# Molecular recognition of an alpha/beta hydrolase by a nanobody

Target, an alpha/beta hydrolase from Actinomycetes: MRAARSQVSRFTRVCAYDRPDVRVTGADVSTPRPQPHTVDLDVNDLDAMLTSLGEQKPYVIVAHSYGGLIATLYARTHPQDVAGLVMVDAVTERMTDVASPGAVKNWDASNAQTSPESREGVRLLDAFDKIEAAAPPRAVPAVVLSADKPWRVDLLPPEAKKGEQVTFDDWLESQQRLSEALGAREHITNTDSGHDIYLYQPRMVVDAIRDVVRASS

Starting binder, a 126-residue nanobody: QVQLQESGGGLVAAGGSLRLSCAASGNISNILITGWYRQAPGKERELVASILFNGDTDYADSVKGRFTISRDNAKNTVYLAMASLKPEDTAVYYCAAAKLYTFGSGPQVLVLTFYWGQGTQVTVSS

The site combines hydrophobic helix surfaces, a strand and charged borders. The nanobody's CDR3 loop pairs its backbone with target Val60, Val62 and His64, while CDR2 forms salt bridges with target Arg203 and Arg214.

Every structure and effect on binding described here comes from calculation rather than experiment. Numbering is sequential along each chain, not by an antibody scheme. Each round mutates the baseline, the best binder so far.

## Round 1: G104V and F114L

Binder Gly104 grazes target Tyr17, and Phe114 rests against target Val60 and Val213. The pair is predicted to be damaging and is dropped. The pose shifts, Val104 finds no stable partner, and Leu114 retains only target Val213. Leucine may be too small to span the ring's patch.

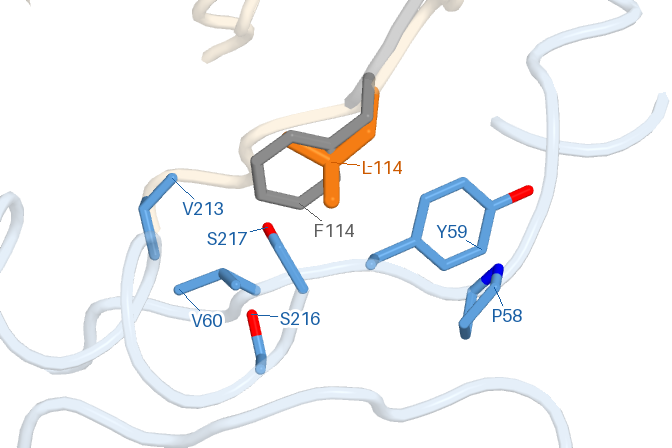
F114L beside target Val60 and Val213, with the old side chain gray, the new one orange and target residues blue. The close-ups each come from a single predicted structure, whose polar contacts are dashed; only those that persist from model to model count as bonds in the text.

## Round 2: I33V and L110F

In CDR1, Ile33 touches target Val213; in CDR3, Leu110 lies against target Cys15 and Val62. The calculation strongly disfavors these mutations, so the baseline stands. Val33 loses its contact, while Phe110 keeps leucine's partners and backbone hydrogen bond in a shifted pose. Either lost packing or added bulk could be responsible.

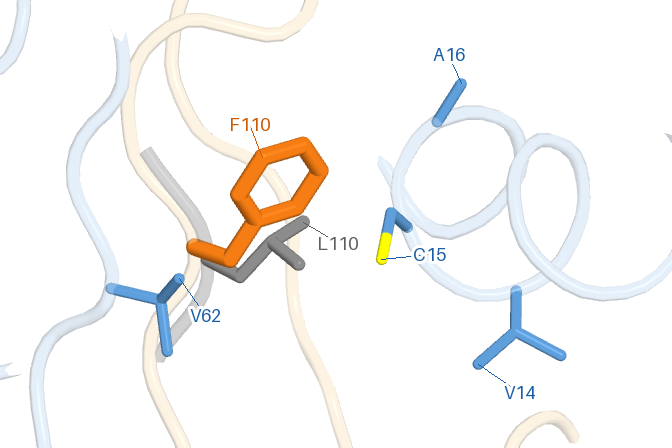
L110F near target Cys15 and Val62.

## Round 3: L52Y and G106E

Leu52 of CDR2 leans on target Arg210, and Gly106 of CDR3 brushes target Tyr17. Predicted to be severely damaging, the pair is discarded. Tyr52 adds target Val206, Glu106 skims target Ser118 and Arg119, and binder Asp58 gains a salt bridge to target Arg210. These gains do not explain the result.

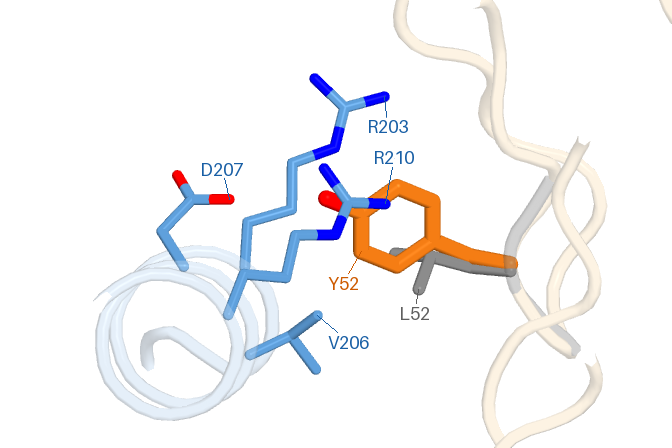
L52Y near target Val206 and Arg210, with the old binder superimposed on the new pose.

## Round 4: L100M and F103I

Within CDR3, Leu100 contacts target Val14, and Phe103 covers Asp45, Leu46 and Met49 on a target helix. This combination is heavily disfavored by the calculation and is not kept. As the pose shifts, Met100 moves to target Val24 and Ile103 loses target Asp45. A branched side chain may cover the helix less well than a flat ring.

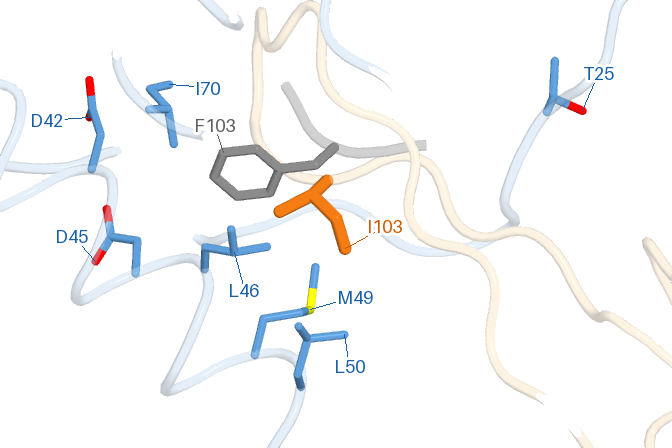
F103I beside target Asp45, Leu46 and Met49.

## Round 5: I33R and G104D

Binder Ile33 sits against target Val213, with Gly104 lightly touching target Tyr17. The substitutions are predicted to be damaging, leaving the baseline unchanged. The nanobody adopts a different pose, where Arg33 meets target His37 and forms salt bridges with target Asp42 and Asp45. Asp104 has no lasting contact. The new ion pairs apparently cannot compensate for leaving the original arrangement.

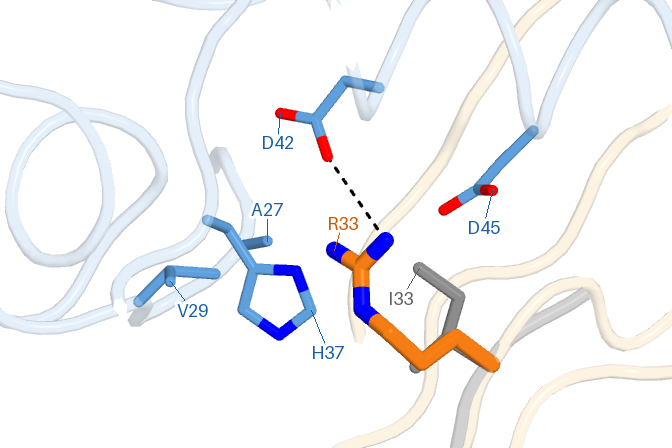
I33R near target His37, Asp42 and Asp45, with the old binder superimposed on the new pose.

## Round 6: F53V and F114W

Phe53 in CDR2 meets target Phe11, while binder Phe114 spans target Val60 and Val213. The calculation disfavors the pair by a wide margin, and it is dropped. Val53 instead touches target Val22 and makes a backbone hydrogen bond to target Arg19; Trp114 merely grazes target Gln56. Losing both aromatic contacts is a plausible cause.

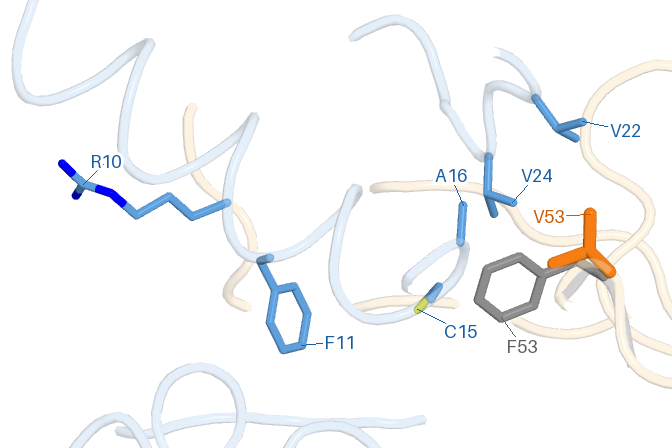
F53V near target Phe11 and Val22.

## Round 7: Y101M and L112M

Tyr101 in CDR3 lies against target Leu53 and hydrogen-bonds to target Glu55; binder Leu112 pairs with target Val60. The change is predicted to be highly damaging and is discarded. Met101 adds target Leu50 and Tyr59 but lacks the hydrogen bond, while Met112 adds target Ile209. Binder Ile33 and Tyr37 lose target Val213 and Ser217. These losses, or methionine's flexibility, may outweigh the extra packing.

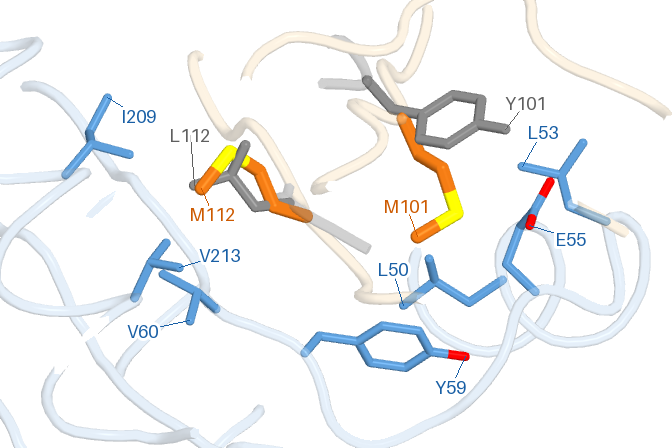
Y101M and L112M among target Leu53, Glu55, Val60 and Ile209.

## Round 8: Y101R and F114T

Binder Tyr101 engages target Leu53 and Glu55, and Phe114 engages target Val60 and Val213. Their replacement is disfavored by the calculation, so both stay. In a shifted pose, Arg101 forms salt bridges with target Asp28 and Glu55, but Thr114 only skims target Gln56 and Val213. Salt bridges carry a desolvation cost and may not repay the lost hydrophobic burial.

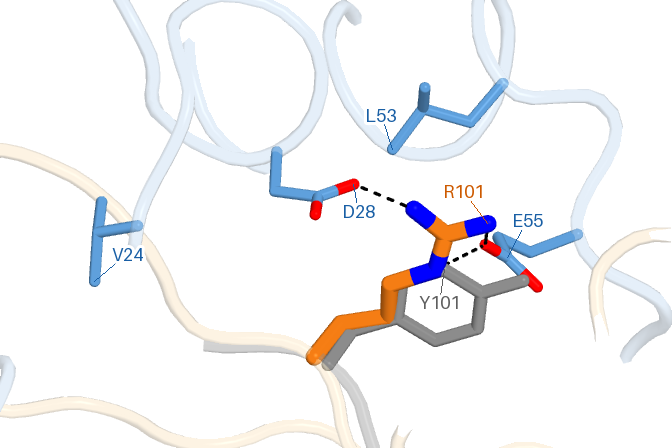
Y101R near target Asp28, Leu53 and Glu55.

## Round 9: L100S and F114W

Binder Leu100 touches target Val14, and Phe114 rests on target Val60 and Val213. These mutations are predicted to be tolerated, with essentially no change, and the baseline is retained. Ser100 has no steady contact, but in the shifted pose Trp114 lies broadly across the target, including Pro58, Val60, Ala83 and Val213. The contrast with round 6 suggests that tryptophan's fit depends on the accompanying mutation.

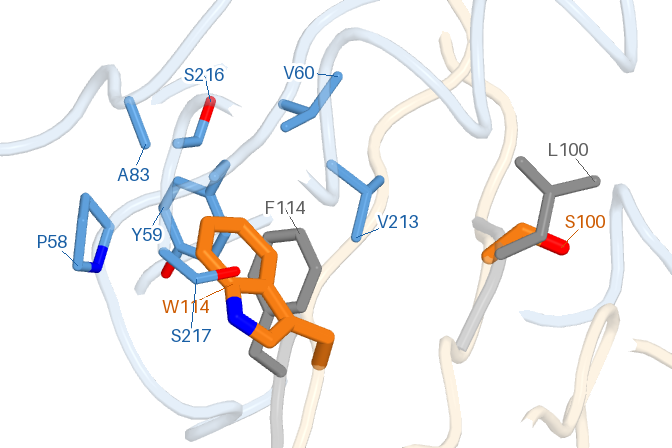
F114W and L100S, with target Pro58, Val60, Ala83 and Val213.

## Round 10: T102D and F114Y

In CDR3, Thr102 contacts target Tyr17, and Phe114 bridges target Val60 and Val213. Strongly disfavored by the calculation, the pair is set aside. The pose shifts, Asp102 only brushes target Met49, and Tyr114 loses target Val60. Added polarity may suit these largely nonpolar surroundings poorly.

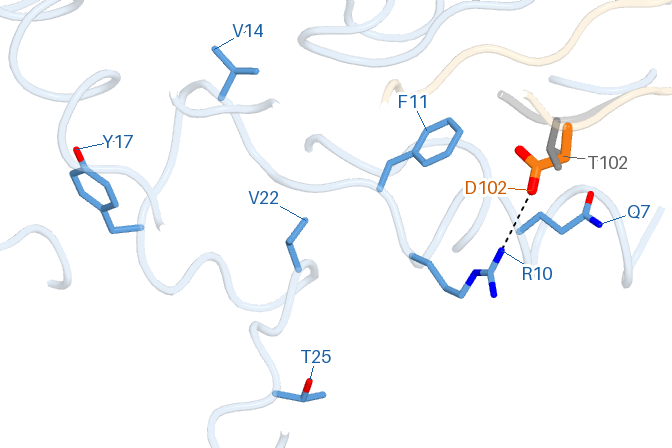
T102D with target Val14, Tyr17 and Val22.

## Round 11: L52I and F103L

Binder Leu52 touches target Arg210, while Phe103 lies over target Asp45, Leu46 and Met49. The mutations are predicted to be very damaging, and the baseline holds. Ile52 adds target Val206, Leu103 keeps the ring's partners, and framework Tyr37 loses target Ser217. The contacts explain little, although, as in round 4, removing the ring at 103 may matter.

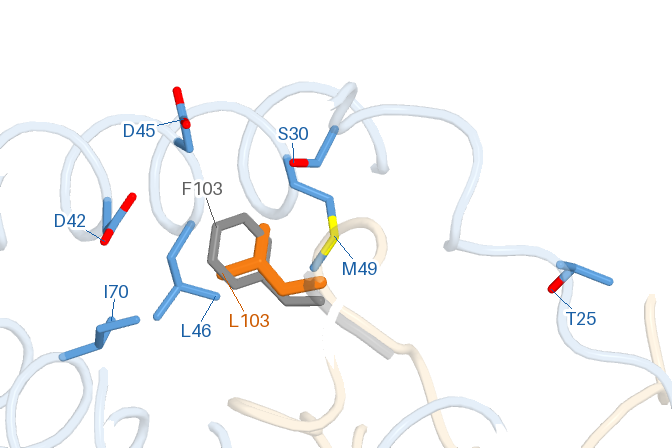
F103L beside target Asp45, Leu46 and Met49.

## Round 12: Y101H and Q108L

Binder Tyr101 contacts target Leu53 and Glu55, and Gln108 of CDR3 pairs its backbone with target His64. The combination is predicted to be advantageous and becomes the baseline. His101 keeps both neighbors but loses the hydrogen bond to target Glu55. Leu108 preserves the backbone pairing and adds packing against target Tyr66 and Gly67. That nonpolar contact is a likely benefit, though neither mutation is tested alone.

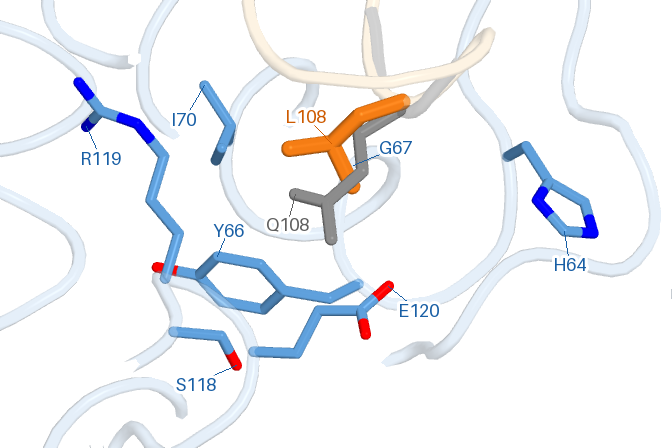
Q108L beside target His64, Tyr66 and Gly67.

## Round 13: D56Y and V111F

Asp56 of CDR2 forms a salt bridge with target Arg203, and Val111 of CDR3 sits against target Leu50 and Tyr59. The calculation sharply disfavors the pair, which is dropped. Tyr56 still touches the arginine but cannot balance its charge. Phe111 additionally reaches target Leu46, Met49, Leu53 and Ile61. The lost salt bridge or crowding around the new ring could account for the penalty.

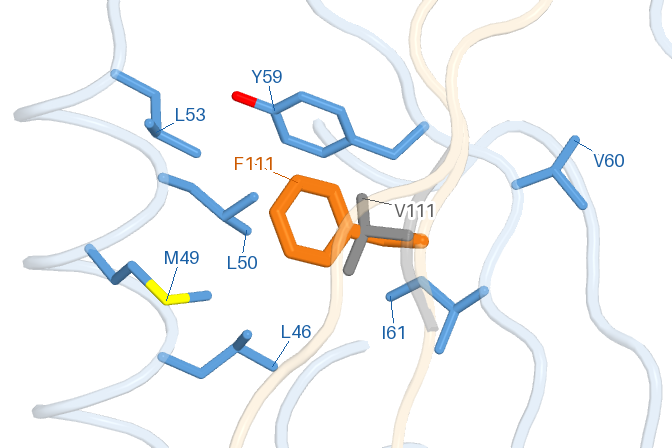
V111F among target Leu46, Leu50, Tyr59 and Ile61.

## Round 14: A98G and T113V

In CDR3, Ala98 has no steady target contact, and Thr113 lies against target Glu55 and Tyr59. Favored by the calculation, both mutations join the baseline. The pose shifts and Val113 meets target Gln56 and Tyr59, while Gly98 remains without a partner. Binder His101 and Tyr115 release target Glu55, and Phe114 leaves target Val60, so those contacts appear dispensable here. Replacing a hydroxyl with a methyl may suit the neighboring aromatic ring, and glycine may let the loop settle.

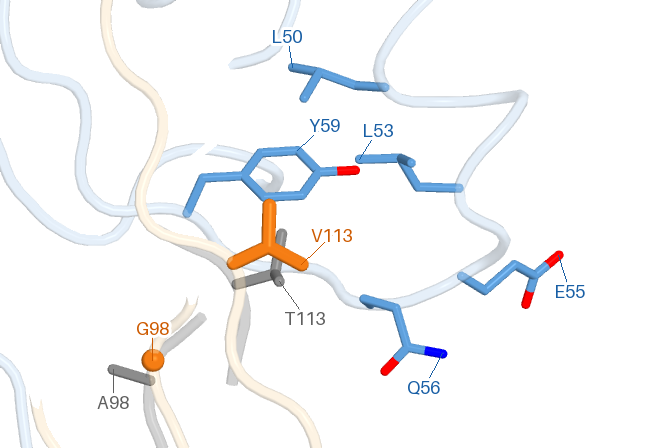
T113V and A98G, with target Glu55, Gln56 and Tyr59.

## Round 15: L100F and L108F

Binder Leu100 now only grazes target Val14, while Leu108 nestles against target Tyr66, Gly67 and Ile70. Enlarging both is predicted to be severely damaging, and the baseline stays. In a shifted pose, Phe100 finds target Thr12, but Phe108 keeps only its backbone bond to target His64, and binder Pro107 loses target Tyr198. The ring may not fit the space that accepts leucine at 108.

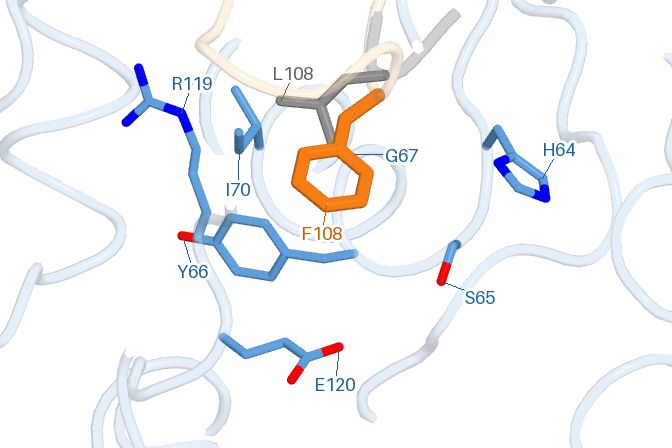
L108F near target His64, Tyr66, Gly67 and Ile70.

## The resulting design: A98G, Y101H, Q108L and T113V

The best design combines rounds 12 and 14, and the calculation strongly favors it over the starting nanobody. Its interface is predicted with confidence.

Final sequence: QVQLQESGGGLVAAGGSLRLSCAASGNISNILITGWYRQAPGKERELVASILFNGDTDYADSVKGRFTISRDNAKNTVYLAMASLKPEDTAVYYCAAGKLHTFGSGPLVLVLVFYWGQGTQVTVSS

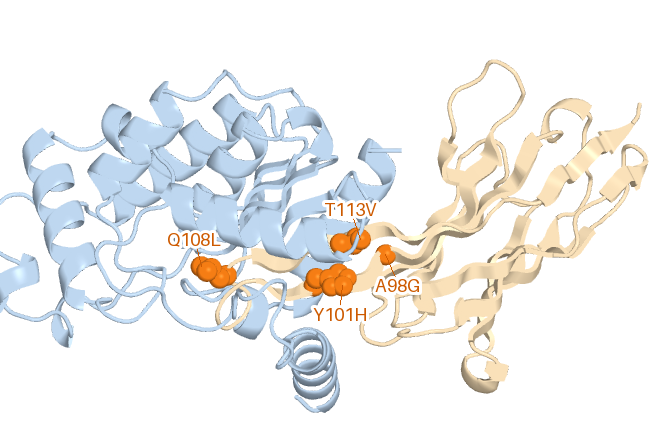
The final complex, with the target pale blue, the binder pale orange and side chains that differ from the start as orange spheres.

## What this target wants from a binder

The predictions favor a CDR3 that runs along the target strand, with binder Leu108, Leu110 and Leu112 making backbone hydrogen bonds to target His64, Val62 and Val60. Moderately sized aliphatic side chains suit this stretch, with valines at binder positions 109, 111 and 113 alternating with the leucines.

Around it, the favored binder places His101 on target Leu53, Phe103 over target Leu46 and Met49, and Phe114 on target Val213. In CDR2, Leu52 and Phe53 supply packing near target Val206, while Asp56 and Asp58 complement target Arg203 and Arg214.

Because the mutations come in pairs, individual preferences remain inferences. The calculation disfavors designs that put phenylalanine at binder positions 108, 110 or 111, trade the rings at 53, 103 or 114 for smaller side chains, or remove the charge at 56. Designs that add charge to CDR1 or CDR3 are also predicted to fare worse, even when they gain salt bridges.